# Reading a nanobody interface on PilT

An isoleucine one residue from the end of the target chain offers a binder both a branched hydrophobic side chain and a backbone that can form hydrogen bonds. It belongs to the twitching motility protein PilT from Eubacteriales, approached here by a 118-residue nanobody. All structures and effects on binding are computed, and none has been checked by experiment.

Target sequence: MIKIITGQTGEGKTKKMIEAANQAVTHIKGHAVYIDSTNTHRYALSHQVRLIEASTFPLKSQTDFFGFLCGILSANHDIEIVFIDELVKLTHCCIDDLTQLFDRIRELSDKYQVEFIIGTSCSHGDIPDHLTPYLIA

Starting nanobody: EVQLVESGGGLVQPGGSLRLSCAASDYSFLLYPMGWYRQAPGKGREFVAAIDVLGGTNYADSVKGRFTISRDNSKNTVYLQMNSLRAEDTAVYYCAAREYAYSDPAYWGQGTQVTVSS

This is the structural model for those sequences.
């Protein structure tokens, strides 16, 4: 299952995602992963949340990022939820160019029973129509 | 499964106010768009108000300017402040949670009665 949070910078997406990650680790049996471009939110995340700073890896494309996700899941089969903060920033693409990545992430979610909470920096009007059913904000 | 429990209903005179509360049991409340619906006797359930994960709100035309939805994520609670109440607002009010912002509600509370009568 995937859930998408959209909005312009400063609309509270990151704060909400961090709050949700911190609550998740107190209730799930498995693990929670938070993927961020930087480590500036390390202090706000519970020690039980696995923060992965994607900028420390040479990820240059959607394909690189998808392989990165597959690597994370293959190394830890106890992951139940993955938070991806600022997907547009992590992939260096516009939301319009990310349709195939979302489709592949959705397939990955279904196969491994992992929930993905994905933050993007675009307005609702810019979201491709086939992704609007996954919006929660 | 999300469990929702409404409270704050009662009898009030026209022009009065009530505040409804809805407590959610699930830790994932933070990621649910929430809403209020109502059902008058002999009628279908109708939309009243919704609030998304980032606090964006939407209202039925019949309640705009009189009702305010809000959420307190620290308490896993959504509220409906109802002002300038009218007889036509008499209904059972239901709290609802949606899996997605544009989907139908997936989880419902049992409802709380609001009666507006002189």
């Amino acid at each position: 299952m995937i859930k998408i949070i959209t909005g312009q910078t400063g609309e509270g997406k990151t704060k909400k995602m961090i709050e949700a990650a911190n609550q998740a680790v107190t209730h799930i049996k498995g693990h929670a992963v938070y993927i961020d471009s930087t480590n500036t939110h390390r202090y706000a995340l519970s020690h039980q949340v696995r923060l992965i700073e994607a900028s420390t890896f040479p990820l240059k494309s959607q394909t690189d990022f998808f392989g990165f996700l597959c690597g994370i899941l293959s190394a830890n089969h106890d992951i139940e939820i993955v938070f991806i903060d600022e997907l547009v920033k992590l992939t260096h693409c516009c939301i319009d160019d990310l349709t195939q990545l979302f489709d592949r992430i959705r397939e990955l979610s279904d196969k491994y029973q992992v929930e993905f909470i994905i933050g993007t920096s675009c307005s609702h009007g810019d979201i491709p129509d086939h992704l609007t059913p996954y919006l929660i904000a | 499964e999300v469990q929702l429990v409404e409270s704050g209903g009662g009898l009030v005179q026209p022009g009065g106010s009530l505040r409804l509360s809805c407590a959610a049991s699930d830790y994932s409340f933070l990621l649910y768009p929430m809403g209020w619906y109502r059902q008058a006797p002999g009628k279908g359930r109708e939309f009243v108000a919704a609030i998304d994960v980032l606090g964006g709100t939407n209202y039925a035309d019949s309640v705009k300017g009189r009702f305010t939805i809000s959420r307190d994520n620290s308490k896993n609670t959504v509220y409906l402040q109802m002002n300038s109440l009218r007889a036509e607002d008499t209904a059972v009010y239901y709290c609802a949670a949606r899996e997605y912002a544009y989907s139908d509600p997936a989880y419902w509370g049992q409802g709380t009665q609001v009666t507006v009568s002189s």

Numbering is sequential along each chain, with no antibody scheme. All mutations are in the nanobody, and each round is compared with the current lead, initially the starting design.

## Round 1

What happens with P33I, V53S and A101P?

Prediction: Computed binding falls sharply, and no reliable complex emerges. In the current lead, all three positions touch target I136, while binder V53 and A101 form backbone hydrogen bonds with target I136 and L135, respectively. Proline lacks a backbone NH and may disrupt that pairing, though its effect is not isolated.

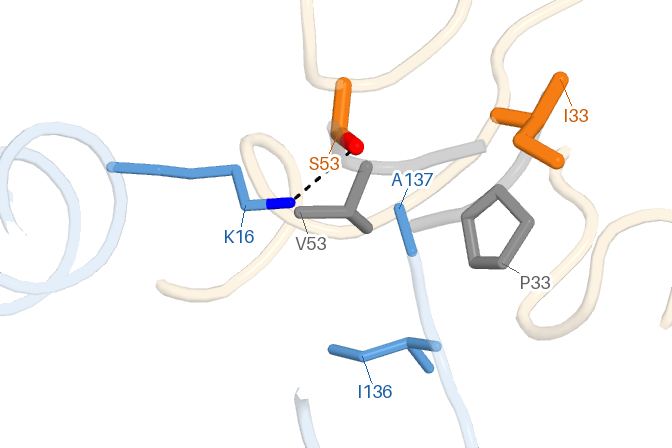
V53S and P33I near target K16, I136 and A137, with old side chains gray, new ones orange and target residues blue. Throughout, dashed lines are the polar contacts of just the one model drawn; a bond that most other predictions lack is treated as absent in the text.

## Round 2

How do Y32H, P33F and E99D fare?

Prediction: The calculation strongly disfavors them, leaving the binding geometry uncertain. Binder E99 forms a salt bridge with target K3 that a shorter aspartate might miss, and phenylalanine may crowd the spot where binder P33 meets target I136.

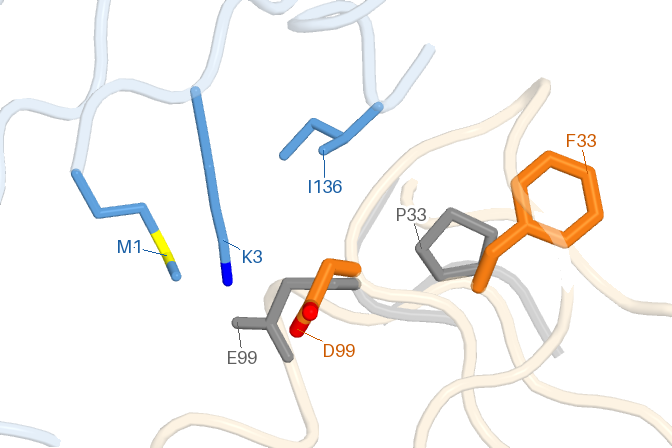
E99D and P33F with target M1, K3 and I136.

## Round 3

What does A101L do in CDR3?

Prediction: It is predicted to be advantageous and enters the current lead. Alanine rests against target I136. Leucine keeps the backbone bond to target L135 and spreads across L135, I136 and A137, probably burying more hydrophobic surface.

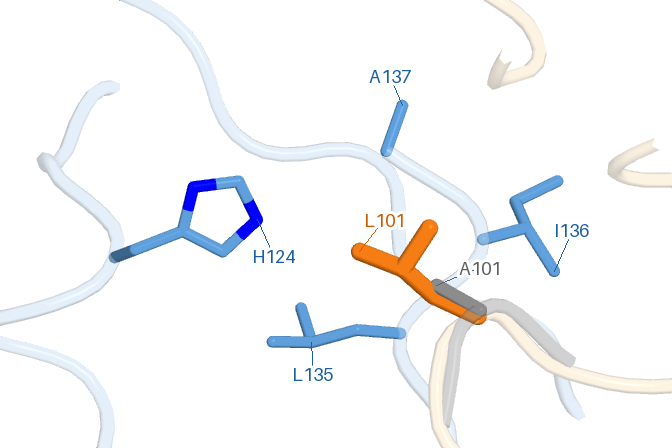
A101L with target H124, L135, I136 and A137.

## Round 4

What follows from Y27R, P33Y and Y102F?

Prediction: They are predicted to be highly damaging. Binder Y27 lies against target A24, H27 and I28, whereas arginine only grazes this helix. Binder Y33 loses target I136, and F102 merely brushes target T132. The backbone bond from binder V53 also disappears, suggesting a wider disturbance.

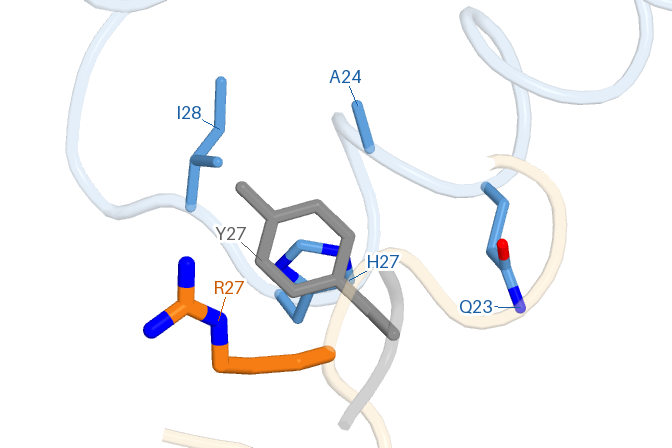
Y27R with target Q23, A24, H27 and I28.

## Round 5

What about Y100F, L101Y and Y102S?

Prediction: Computed binding drops steeply, with no dependable model of the complex. Binder Y100 hydrogen-bonds to the backbone of target I2 and contacts K3, P133 and Y134. Losing its hydroxyl may matter, but so may reshaping both neighbors.

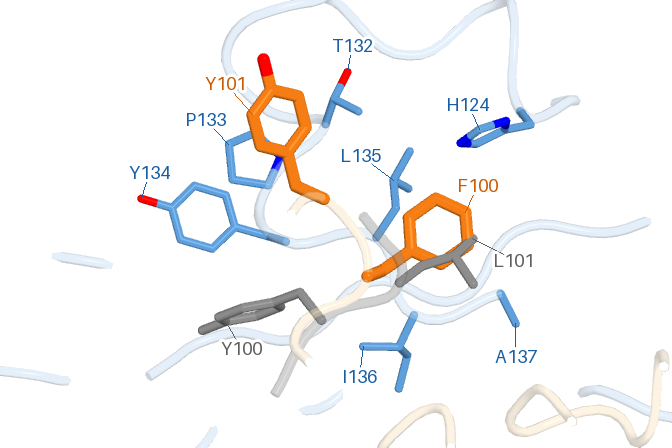
Y100F and L101Y with target H124 and T132 through A137.

## Round 6

What is the effect of Y27H?

Prediction: The mutation is predicted to be neutral and is not kept. The smaller ring gives up target A24 and I28 but still meets target H27, and the residue's backbone bonds to target Q23. The exchange appears even.

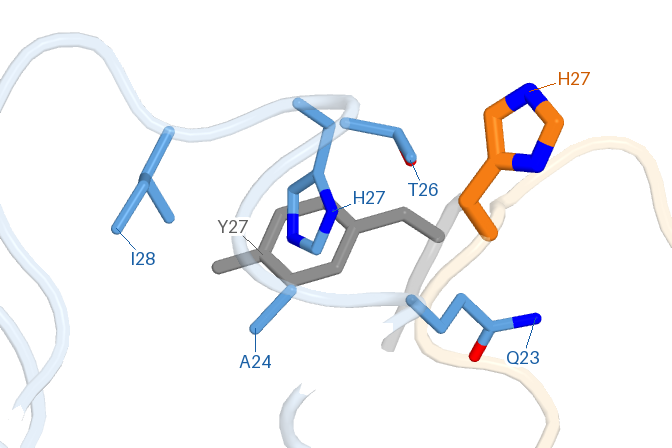
Y27H with target Q23, A24, H27 and I28.

## Round 7

How does Y32R fare?

Prediction: It is predicted to be tolerated, leaving the current lead unchanged. Tyrosine only skims target K3, and arginine brings a like charge near it. Added packing by binder Y27 and E99 may offset any repulsion.

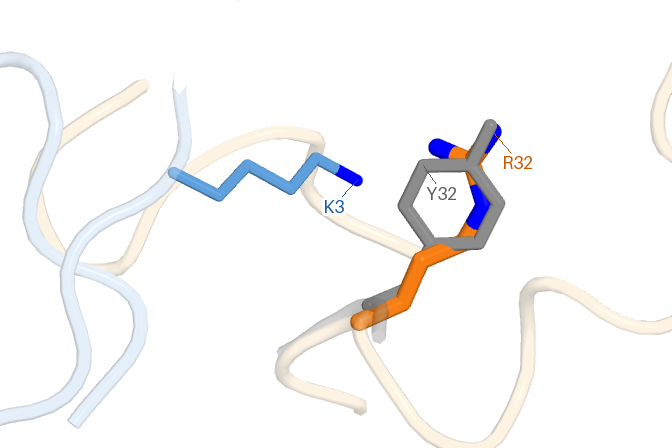
Y32R beside target K3.

## Round 8

What happens with L31Q, L54A and Y100K?

Prediction: The set is predicted to be severely deleterious, and its placement is unresolved. Binder L31 covers target A20, I117 and I136, while L54 meets target I5, K13, K16 and A137. Both likely lose hydrophobic burial, and lysine at 100 could repel target K3.

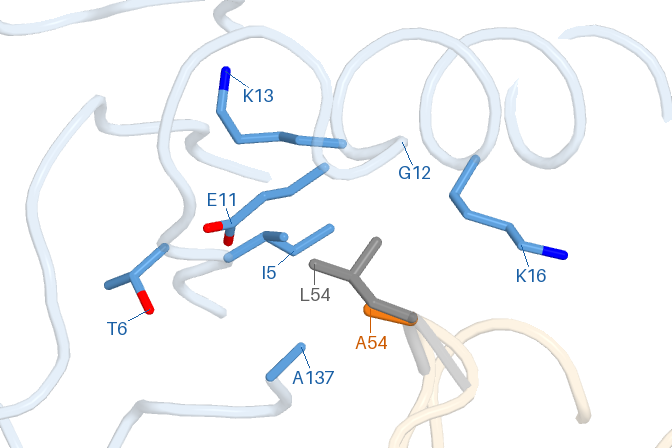
L54A, laid onto the earlier design's pose, with target I5, K13, K16 and A137.

## Round 9

What do Y32R, M34Y and A106S do together?

Prediction: The calculation favors them, and all three join the current lead. None steadily touches the target, so direct contacts do not explain the gain. Elsewhere, binder V53 gains target I5, Y27 loses target I28, and E99 nears the like-charged target E115. Since Y32R alone is predicted neutral, the other mutations or the combination may adjust the loops.

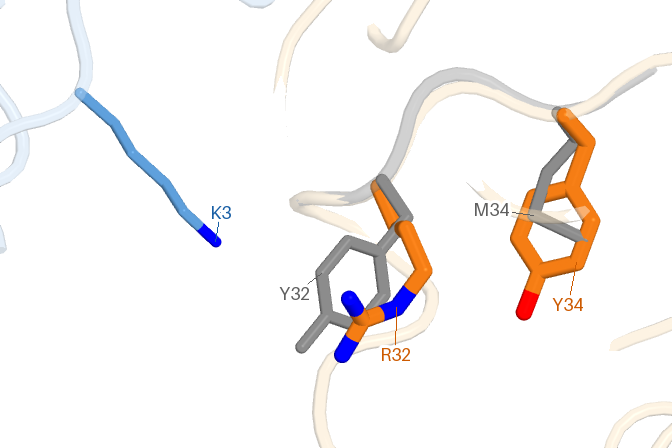
Y32R and M34Y with target K3.

## Round 10

What follows from L30I?

Prediction: Computed binding holds steady, and leucine stays. Both isomers lie against target E19, A20 and Q23 and form a backbone bond to Q23, so branching seems unimportant here.

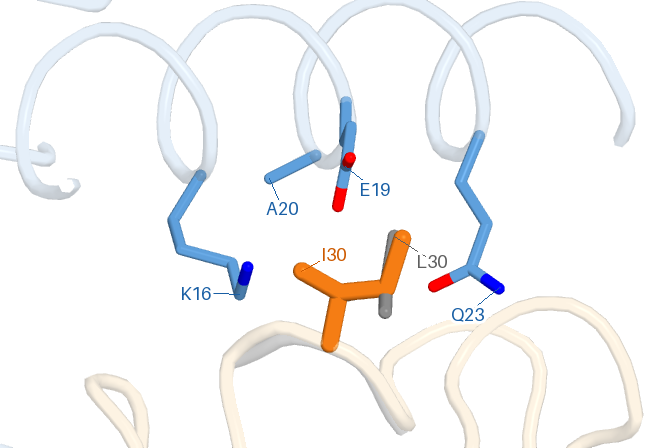
L30I with target E19, A20 and Q23.

## Round 11

What does P33K do?

Prediction: This single mutation is predicted to be very damaging. Lysine loses proline's contact with target I136. Binder D52 also leaves target A137, and V53 loses both target I5 and its backbone bond to I136. As with P33Y, a larger side chain seems to unsettle neighboring CDR2.

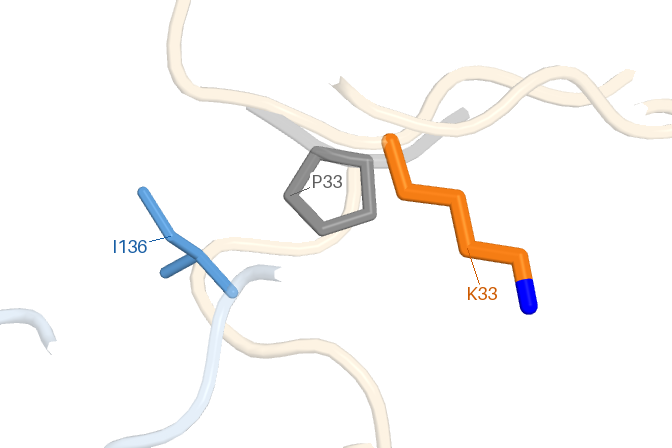
P33K beside target I136.

## Round 12

How do P33V, E99I and L101Q fare?

Prediction: Computed binding goes down. Binder V33 retains target I136, but I99 cannot form the salt bridge to target K3. Binder Q101 keeps its backbone bond and adds a hydrogen bond to target H124 while losing A137. The new bond apparently does not cover the losses.

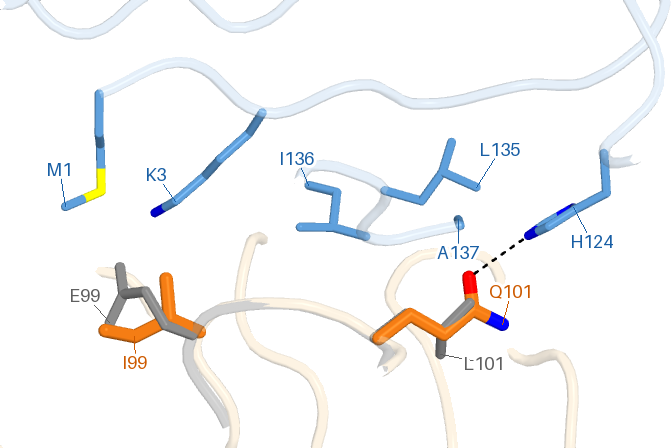
L101Q and E99I with target K3, H124, L135, I136 and A137.

## Round 13

What about L31D, V53P and L54R?

Prediction: They are heavily disfavored by the calculation, which yields no trustworthy complex. Possible causes include aspartate facing hydrophobic target I117 and I136, proline disturbing the backbone bond to I136, and arginine approaching target K13 and K16.

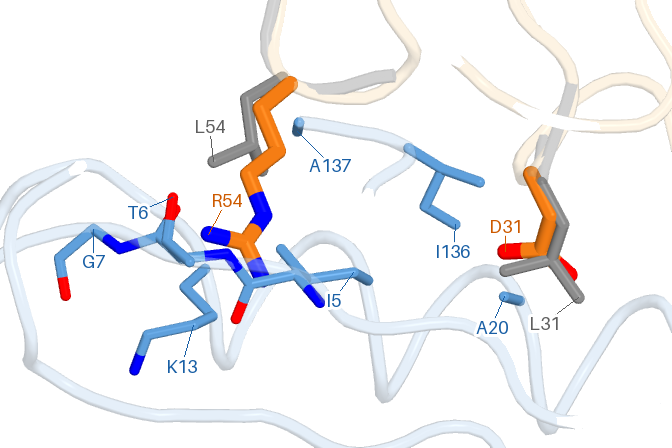
L54R and L31D, laid onto the earlier design's pose, with target I5, K13, A20 and I136.

## Round 14

What is the effect of P33I, D52A and V53A?

Prediction: The trio is predicted to be deleterious. Binder I33 still meets target I136, but the alanines make only glancing contact. CDR2 loses its packing at these positions against target I5, I136 and A137, along with its backbone bond, which may outweigh added CDR3 contacts.

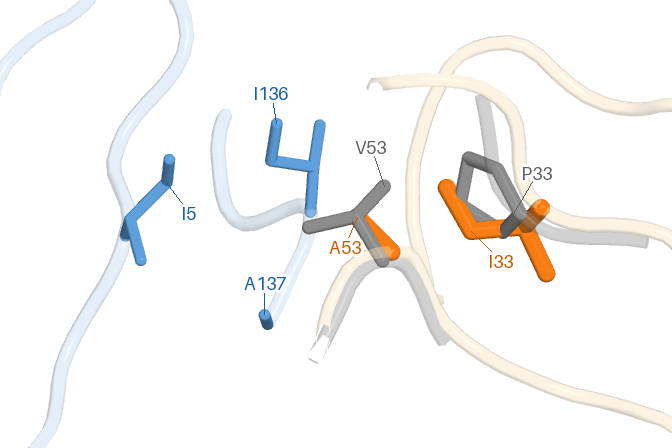
V53A and P33I with target I5, I136 and A137.

## Round 15

What happens with S28D, L54D and L101M?

Prediction: Computed binding goes down markedly. Binder D28 gains a hydrogen bond to target H27, and M101 keeps the backbone bond to target L135. Binder D54, however, loses target I5, K13 and K16, retaining only A137. Despite their positive charge, those lysines may serve mainly as hydrocarbon surfaces for leucine.

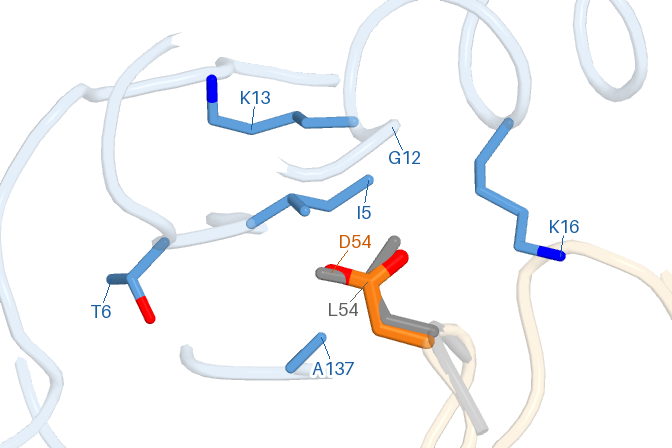
L54D with target I5, K13, K16 and A137.

## Round 16

How does L30G fare?

Prediction: It is predicted to be tolerated but is not adopted. Glycine loses the packing against target E19, A20 and Q23 while preserving the backbone bond to Q23. The leucine side chain therefore seems to contribute little.

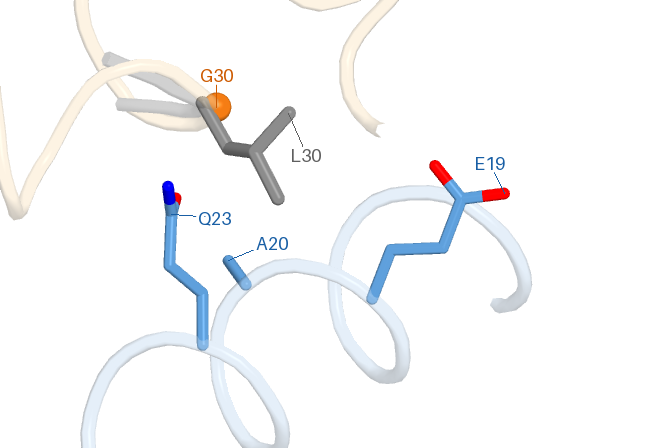
L30G with target E19, A20 and Q23.

## Round 17

What follows from Y27G, D52A and V53F?

Prediction: The calculation disfavors the combination. Binder F53 reaches target K16, M17 and A137 but loses the backbone bond to I136, and binder L31 and P33 both leave I136. The ring may push the loops aside, although the truncations at 27 and 52 also remove packing.

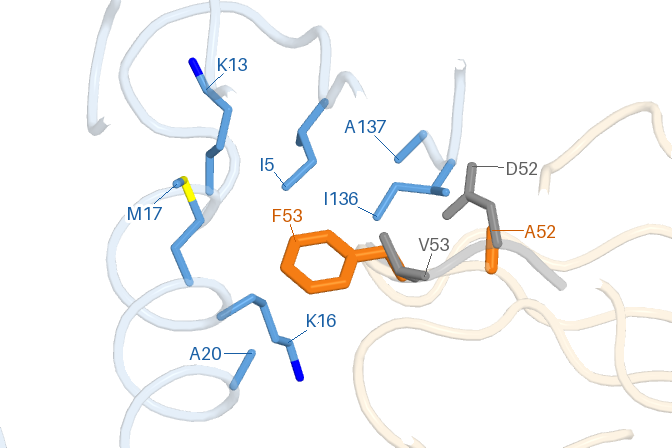
V53F and D52A with target I5, K16, M17, I136 and A137.

## Round 18

What do L30Y, V53R and E99W do?

Prediction: They are predicted to be highly deleterious, with no credible bound arrangement. Arginine puts a long, charged side chain where valine meets target I5 and I136, and tryptophan cannot form the salt bridge to target K3. Neither these nor L30Y can be singled out.

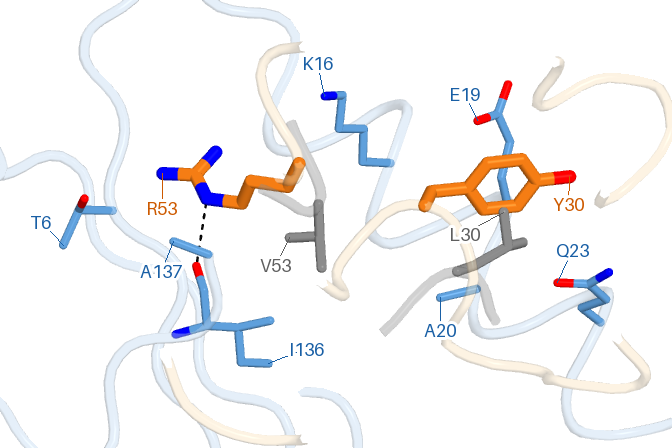
V53R and L30Y with target K16, E19, A20, Q23 and I136.

## The resulting design

The best design comes from round 9 and carries Y32R, M34Y, A101L and A106S. Its modeled interface is confident, and its predicted binding is far better than that of the starting nanobody.

Final sequence: EVQLVESGGGLVQPGGSLRLSCAASDYSFLLRPYGWYRQAPGKGREFVAAIDVLGGTNYADSVKGRFTISRDNSKNTVYLQMNSLRAEDTAVYYCAAREYLYSDPSYWGQGTQVTVSS

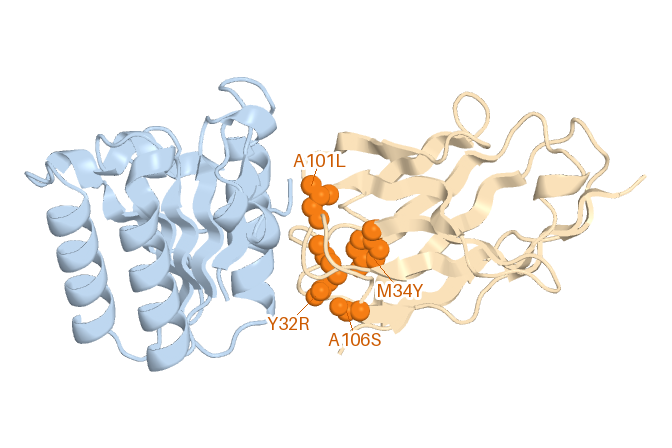
The whole final complex, with the target pale blue, the binder pale orange and side chains that differ from the start as orange spheres.

## What this target wants

The predictions favor a hydrophobic grip around target I136, supplied by binder L31, P33, V53 and L101, with backbone bonds from V53 to target I136 and from L101 to target L135. The clearest single-mutation evidence supports leucine over alanine at 101 and proline over lysine at 33.

Combined mutations suggest keeping binder L54 against target I5 and the lysine side chains, E99 paired with target K3, and Y100 bonded to the backbone of target I2. Binder positions 27, 30 and 32 appear more forgiving of the substitutions tried singly.

The calculations argue against large side chains at 33, charged or polar replacements at 31, 53 and 54, and proline at the two positions that pair with the target's backbone. Extra contacts elsewhere are not predicted to make up for loosening the hold on the target's C-terminal end.